Nanobody substitutions against an OmpR/PhoB-type domain

The target is an OmpR/PhoB-type domain-containing protein from the Terrabacteria group, possibly a single domain of it.

Target sequence: MYGNEGKIPLTPTEFKLLLTLAAKPGVVYSRLQLLETLEDGILNDERTVDAHISRIRKKIEDDPSDPVYIQTVYGFGYRFGDRL

Starting nanobody: QVQLVESGGGLAQAGGSLRLSCAASGRTSSAYIMAWFRQPPGKEREFVAAGTWDESFVYYADSVKGRFTISRDNAKNTVYLQMNSLKPEDTAVYYCAALNLKSASRGEQRWYWGQGTQVTVSS

In silico complex, binder last:
């Protein structure tokens, strides 16, 4: 019984952010670099990069508190893990 | 876990059209994002287009918007890239790719790549 239940319900913004990271695995993107990929000019958006990453992790990570896809590089930003 | 085979590449004149196909086999799921990348001569591989398997979201590189369309045929497990209004700058090896988002299998890569198909656009 698998209608749309197996798909990942990403928003357009989440999809764009994930693709930015996933297209170049291992490359560390600063929060500013990632923000530039989102609807440019949204400077007061409570939906900061961190909030978007958190929502993506809840959707794609087995354990969002120990992520393997979108990794935090503390002090620098985020990257997409290529291998575990 | 998934094998991807591209076809449909070839020689086209500027302004012409080509349709690329990517047949997927092996373990497939709705959790894969299907994408097209290309590698122009002497340049790094670059993103072209991507979409979810159910076509709920699609995204195009700015350089191809309005000219290229990603689509799929569920019955054939095949993803297509319709390329219209071709330019010499579109000359590249085109790769089909799949990104697995739900299964972090030990040792398994997240991106799976096909072998590529050459597209050449003459002026």
């Amino acid at each position: 019984m698998y209608g749309n239940e197996g798909k990942i319900p990403l928003t357009p913004t989440e999809f764009k952010l994930l693709l930015t990271l996933a297209a170049k695995p291992g490359v560390v993107y600063s929060r500013l670099q990632l923000l530039e990929t989102l609807e440019d000019g949204i400077l007061n958006d409570e939906r900061t990069v961190d909030a978007h990453i958190s929502r993506i992790r809840k959707k794609i990570e087995d354990d969002p508190s120990d992520p393997v896809y979108i990794q935090t590089v503390y002090g620098f930003g985020y990257r997409f893990g290529d291998r575990l | 876990q998934v094998q991807l085979v591209e076809s449909g590449g070839g020689l086209a004149q500027a302004g012409g059209s080509l349709r690329l196909s990517c047949a997927a086999s092996g373990r497939t799921s709705s959790a894969y994002i299907m994408a097209w990348f290309r590698q122009p001569p002497g340049k790094e591989r670059e993103f072209v287009a991507a979409g979810t398997w159910d076509e709920s979201f699609v995204y195009y590189a700015d350089s191809v918007k309005g000219r290229f369309t990603i689509s799929r045929d569920n019955a054939k497990n095949t993803v297509y890239l319709q390329m219209n209004s071709l330019k010499p700058e579109d000359t590249a090896v085109y790769y089909c790719a799949a990104l697995n988002l739900k299964s972090a299998s030990r040792g398994e890569q997240r991106w799976y790549w096909g072998q590529g198909t050459q597209v050449t656009v003459s002026s």

The site spans a helix carrying the target's Phe15, Leu19 and Ala22, a loop around Ile8, and a patch formed by Tyr69 and Phe80. Numbering is sequential along each chain, not by an antibody scheme. All structures and binding outcomes here come from computation, not experiment. Substitutions are always in the nanobody, and each variant is compared with the template, the best design so far.

Variant 1. I33Q+F57H+Y59V+R110S replaces three residues around target Phe15, plus Arg110, which lies against target Tyr69 and Phe80. The modelled interaction gets much weaker. No reliable pose emerges, plausibly because so much nonpolar packing goes at once, though no single substitution can be blamed.

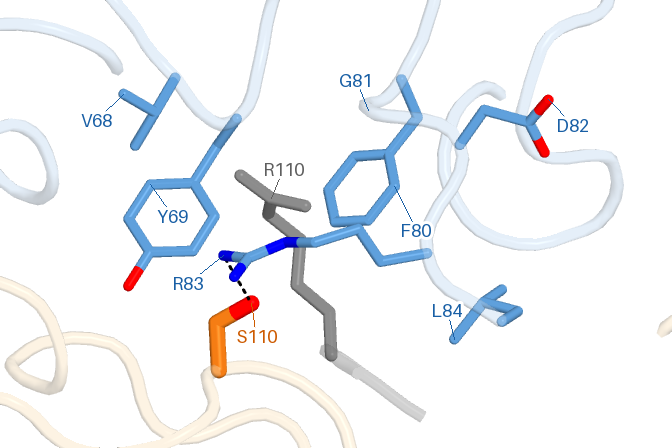
R110S near target Val68, Tyr69 and Phe80, with the old side chain gray, the new one orange and target residues blue. In every panel, a dashed line is a polar contact in that particular model; the text counts only contacts that most of the models share.

Variant 2. R110Y alone changes that CDR3 arginine, which also hydrogen-bonds to the backbone of target Val68. Predicted binding is essentially unchanged, so the template stays. Tyrosine keeps these contacts and adds target Gly81, suggesting that the positive charge is dispensable.

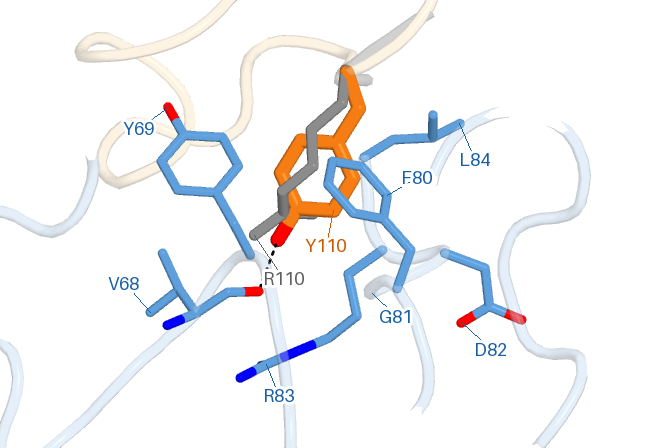
R110Y beside target Val68, Tyr69, Phe80 and Gly81.

Variant 3. L99S replaces a CDR3 leucine resting on target Phe80. This is predicted to impair binding severely. The complex has no dependable pose, probably because a small, polar serine cannot cover the aromatic ring as leucine does.

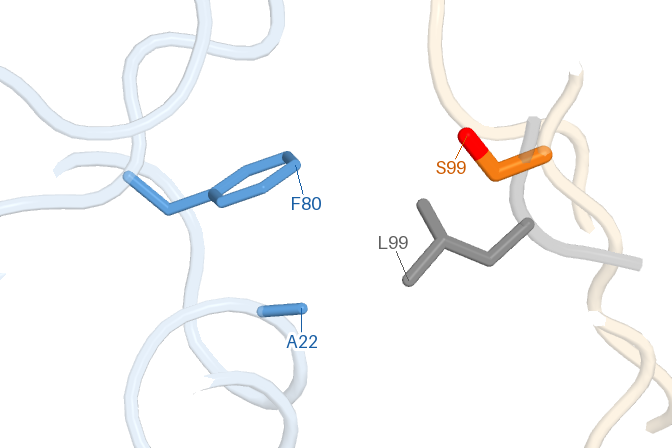
L99S with target Ala22 and Phe80.

Variant 4. I33G+G107D alters CDR1 Ile33, which contacts target Phe15, and CDR3 Gly107, whose backbone bonds to target Arg83. The modelled interaction weakens. Gly33 makes no lasting contact, Asp107 only grazes Arg83, and nanobody Asp54 loses its salt bridge to target Lys7. Either substitution could be responsible.

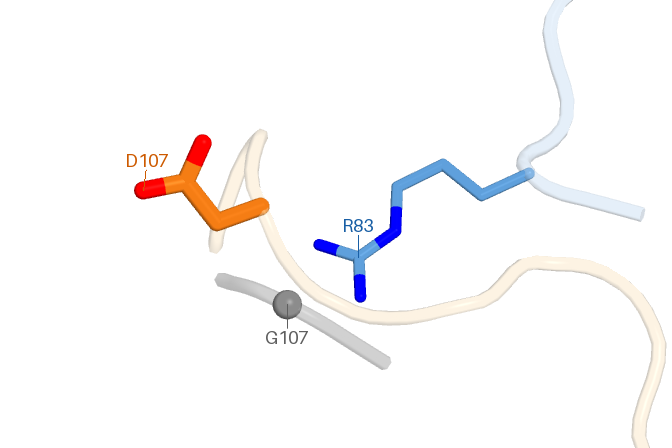
G107D near target Arg83.

Variant 5. S103R+A104R changes CDR3 Ser103, backbone-bonded to target Tyr69, and Ala104, which has no stable contact. The pair is predicted to impair binding. Adjacent arginines might disturb the loop, but without a trustworthy pose the cause is uncertain.

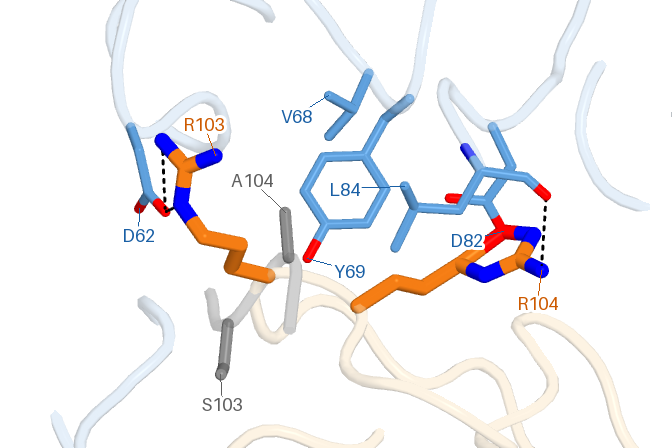
S103R+A104R near target Asp62, Val68, Tyr69 and Asp82.

Variant 6. W53Y+N100E replaces CDR2 Trp53, which has no persistent contact, and CDR3 Asn100, backbone-bonded to target Tyr69. The modelled interaction gets stronger, and this becomes the template. Tyr53 meets target Lys7, while Glu100 keeps the backbone bond. Nanobody Leu101 and Lys102 now reach target Ile60, so better seating of CDR3 may contribute, though the substitutions are not tested separately.

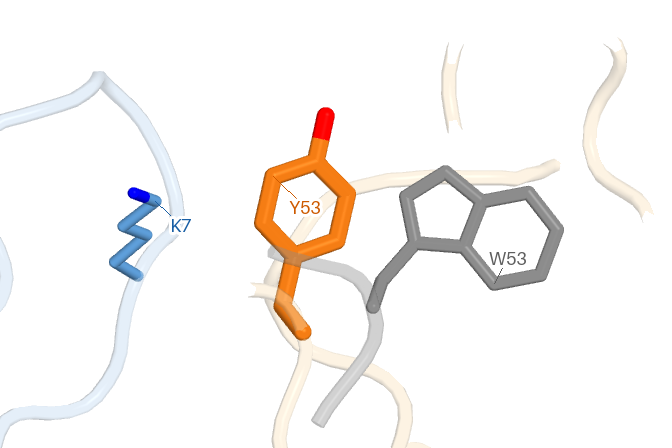
W53Y beside target Lys7.

Variant 7. S56P+R106T changes a CDR2 and a CDR3 residue, neither in steady contact with the target. The result is a weaker modelled interaction. The new residues make no steady contact either, but nanobody Leu101 leaves target Ile60, hinting at an indirect effect on loop shape.

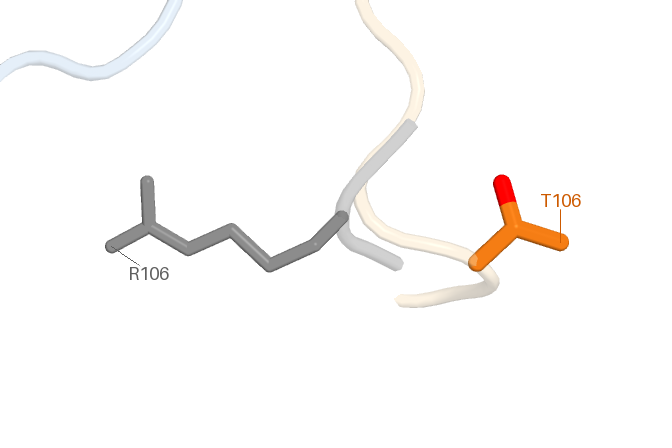
R106T, with the old binder laid onto the new pose and no target residue close enough to draw.

Variant 8. Y59Q replaces the CDR2 tyrosine lying across target Phe15, Lys16 and Leu19. Predicted binding holds level, and the template is retained. Glutamine touches only Lys16, so the ring's broader coverage appears to matter less than it looks.

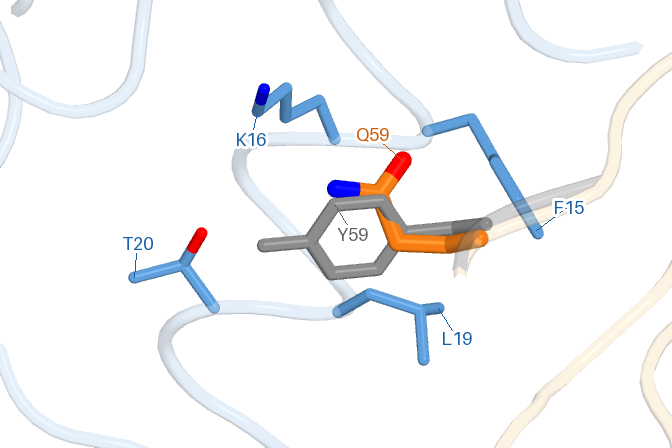
Y59Q with target Phe15, Lys16 and Leu19.

Variant 9. F57L changes the CDR2 phenylalanine against target Thr11, Pro12 and Phe15. It is predicted to improve binding and is carried forward. Leucine keeps Pro12 and Phe15 and trades Thr11 for Leu10. A smaller, branched hydrophobe probably fits the start of this helix better than a flat ring.

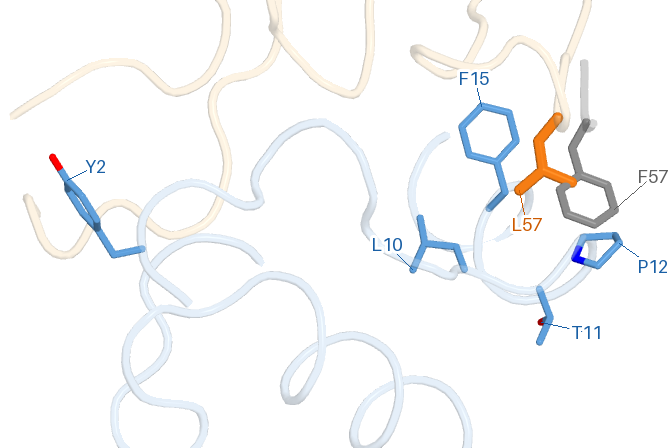
F57L among target Leu10, Thr11, Pro12 and Phe15.

Variant 10. T28I+A31R+V58A+R110L alters two CDR1 residues without steady contacts, Val58 at the fringe of target Phe15, and Arg110 on target Val68, Tyr69 and Phe80. The modelled interaction strengthens, making this the template. Arg31 packs against target Ile8, Leu110 keeps Tyr69 and Phe80, and nanobody Leu99 gains Tyr69. Ile28 and Ala58 add no contacts. Two leucines should suit the aromatic patch, but the gain belongs to the set as a whole.

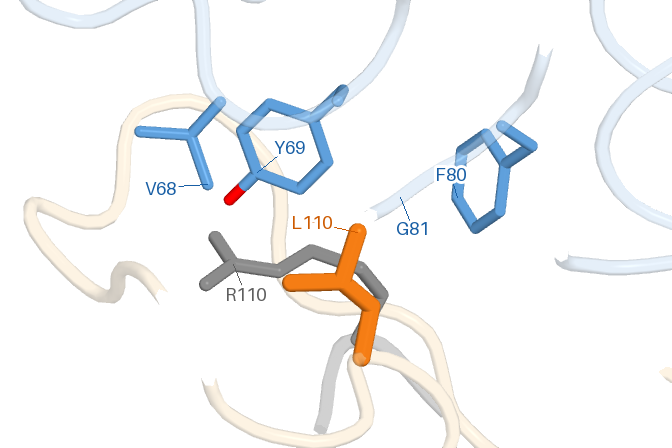
R110L against target Val68, Tyr69 and Phe80.

Variant 11. K102R replaces the CDR3 lysine that packs against target Ile60 and hydrogen-bonds with Ile60, Glu61 and Tyr69. Little changes in predicted binding, and lysine stays. Arginine loses the bond to Glu61's backbone but keeps the rest, so either long, basic side chain seems to serve.

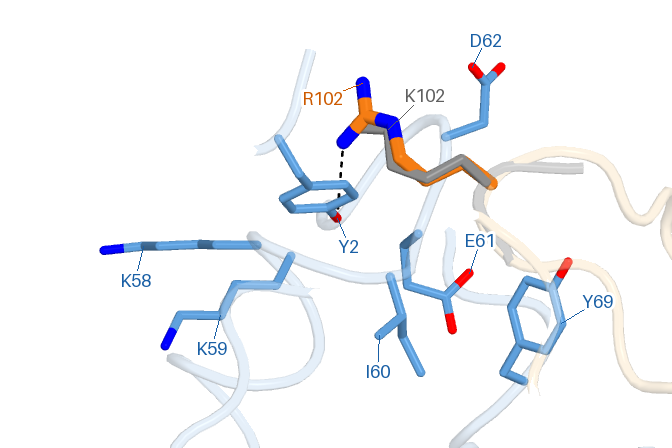
K102R near target Ile60, Glu61 and Tyr69.

Variant 12. R31Y swaps the CDR1 arginine touching target Ile8. The modelled interaction is about as strong as before, and the template stands. Tyrosine covers Ile8 and also target Gly6, suggesting that this contact depends on packing more than charge.

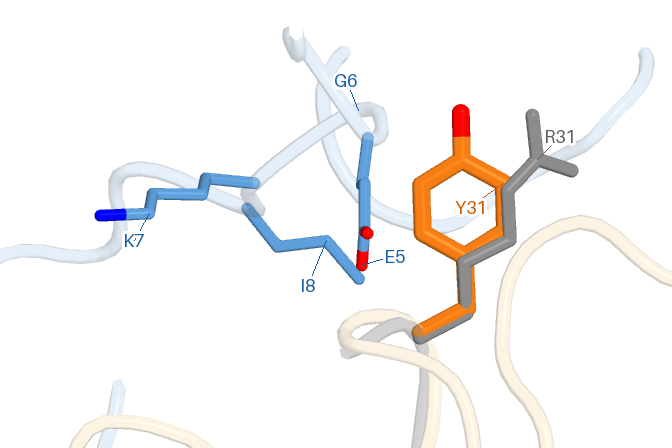
R31Y beside target Gly6 and Ile8.

Variant 13. Y59I+L101S+S105L+G107L changes Tyr59 on the target helix, Leu101 between target Ile8 and Ile60, Ser105 at the edge of target Val68, and Gly107, now backbone-bonded to target Asp82. Together they are predicted to impair binding sharply. The pose shifts: Ile59 loses target Leu19, Ser101 only brushes the surface, and neither new leucine holds a contact. Nanobody Lys65 also approaches the like-charged target Lys16. Since position 59 tolerates glutamine, the CDR3 substitutions are the likelier cause.

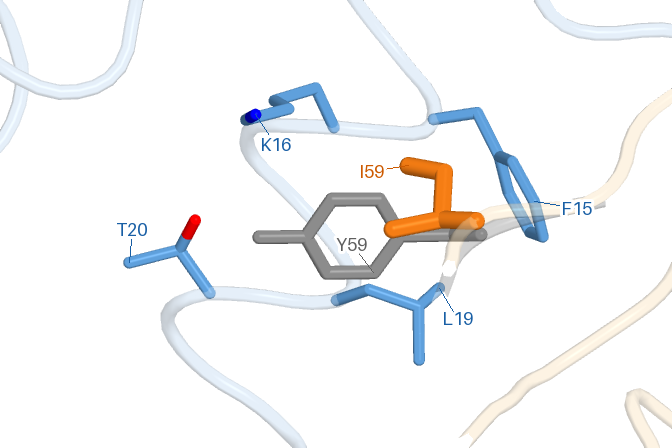
Y59I with target Phe15, Lys16 and Leu19.

Variant 14. S103N+R106K replaces Ser103, backbone-bonded to target Tyr69, and Arg106, which in this template forms a salt bridge with target Asp66. Binding is predicted to stay much the same, so neither is adopted. Both interactions survive, as expected when one uses the backbone and the other retains its positive charge.

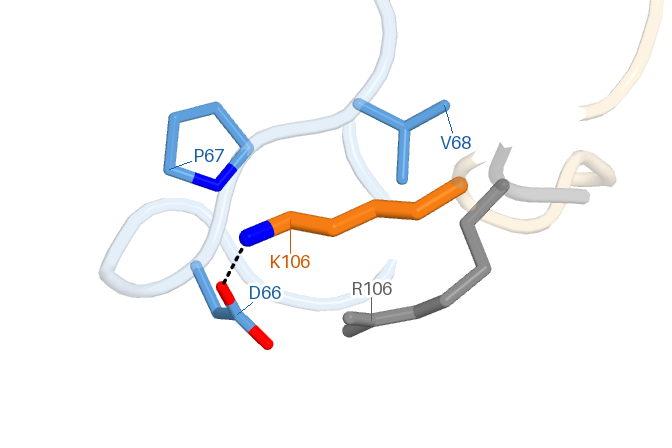
R106K near target Asp66 and Val68.

Variant 15. K102D reverses the charge of the lysine engaging target Ile60, Glu61 and Tyr69. The modelled interaction gets weaker. Aspartate keeps only the backbone bond to Tyr69. It is probably too short to pack against Ile60, and may be repelled by target Glu61 and Asp62.

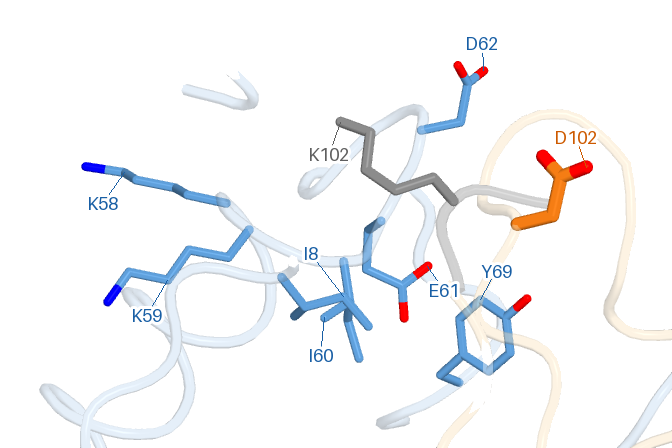
K102D near target Ile60, Glu61, Asp62 and Tyr69.

Variant 16. S103I again changes the serine whose backbone bonds to target Tyr69. Predicted binding is comparable, and serine remains. Isoleucine preserves the bond and packs against target Val68 and Tyr69, while nanobody Gly107 loses its bond to target Asp82. Gain and loss may cancel.

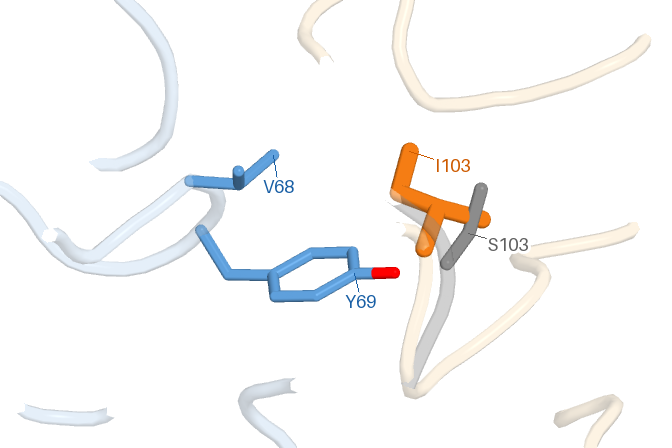
S103I beside target Val68 and Tyr69.

Variant 17. R31K+L57F+Y59F+R106I alters Arg31 on target Ile8, Leu57 and Tyr59 around target Phe15, and Arg106, paired with target Asp66. The combination is predicted to impair binding. Lys31 scarcely reaches Ile8, Phe57 gives up target Leu10 for Thr11, and Ile106 trades the salt bridge for packing on target Val68. Phe59 keeps tyrosine's contacts. Undoing the favorable F57L probably contributes, though the other losses may too.

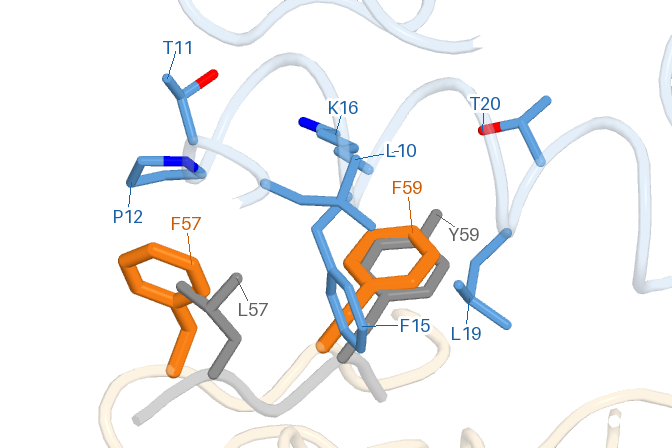
L57F+Y59F along target Leu10, Pro12, Phe15, Lys16 and Leu19.

The best design is variant 10, carrying T28I+A31R+W53Y+F57L+V58A+N100E+R110L. Its modelled interaction is far stronger than the starting nanobody's, and its interface is predicted with confidence.

Final nanobody: QVQLVESGGGLAQAGGSLRLSCAASGRISSRYIMAWFRQPPGKEREFVAAGTYDESLAYYADSVKGRFTISRDNAKNTVYLQMNSLKPEDTAVYYCAALELKSASRGEQLWYWGQGTQVTVSS

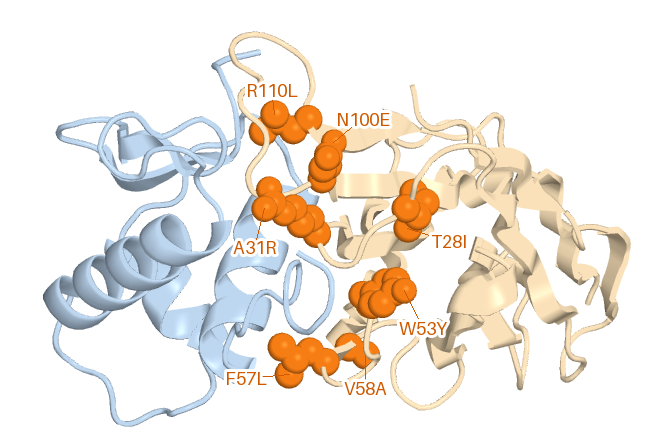
The final complex, with the target pale blue, the nanobody pale orange and side chains that differ from the start as orange spheres.

The predictions favor hydrophobic coverage of two target surfaces. On the helix, nanobody Ile33 and Leu57 meet target Phe15, with leucine preferred to phenylalanine at 57, while nanobody Phe37, Phe47, Ala50 and Trp111 cover target Leu19, Ala22 and Ala23. On the target's Tyr69 and Phe80 patch, the predictions favor leucine at nanobody position 99 and a sizeable side chain at 110, which need not be charged.

They also favor a CDR3 that keeps its backbone bonds to target Ile60 and Tyr69, with Leu101 spanning target Ile8 and Ile60, and lysine or arginine at 102. Either basic residue also serves at 106, opposite target Asp66. Nanobody positions 31, 59 and 103 tolerate some variety.

The clearest substitutions to avoid are serine at 99 and aspartate at 102. Shrinking Ile33 or Leu101, replacing Gly107, removing the charge at 106 and pairing arginines at 103 and 104 also accompany weaker predicted binding, but only in combinations, so their individual costs are unknown.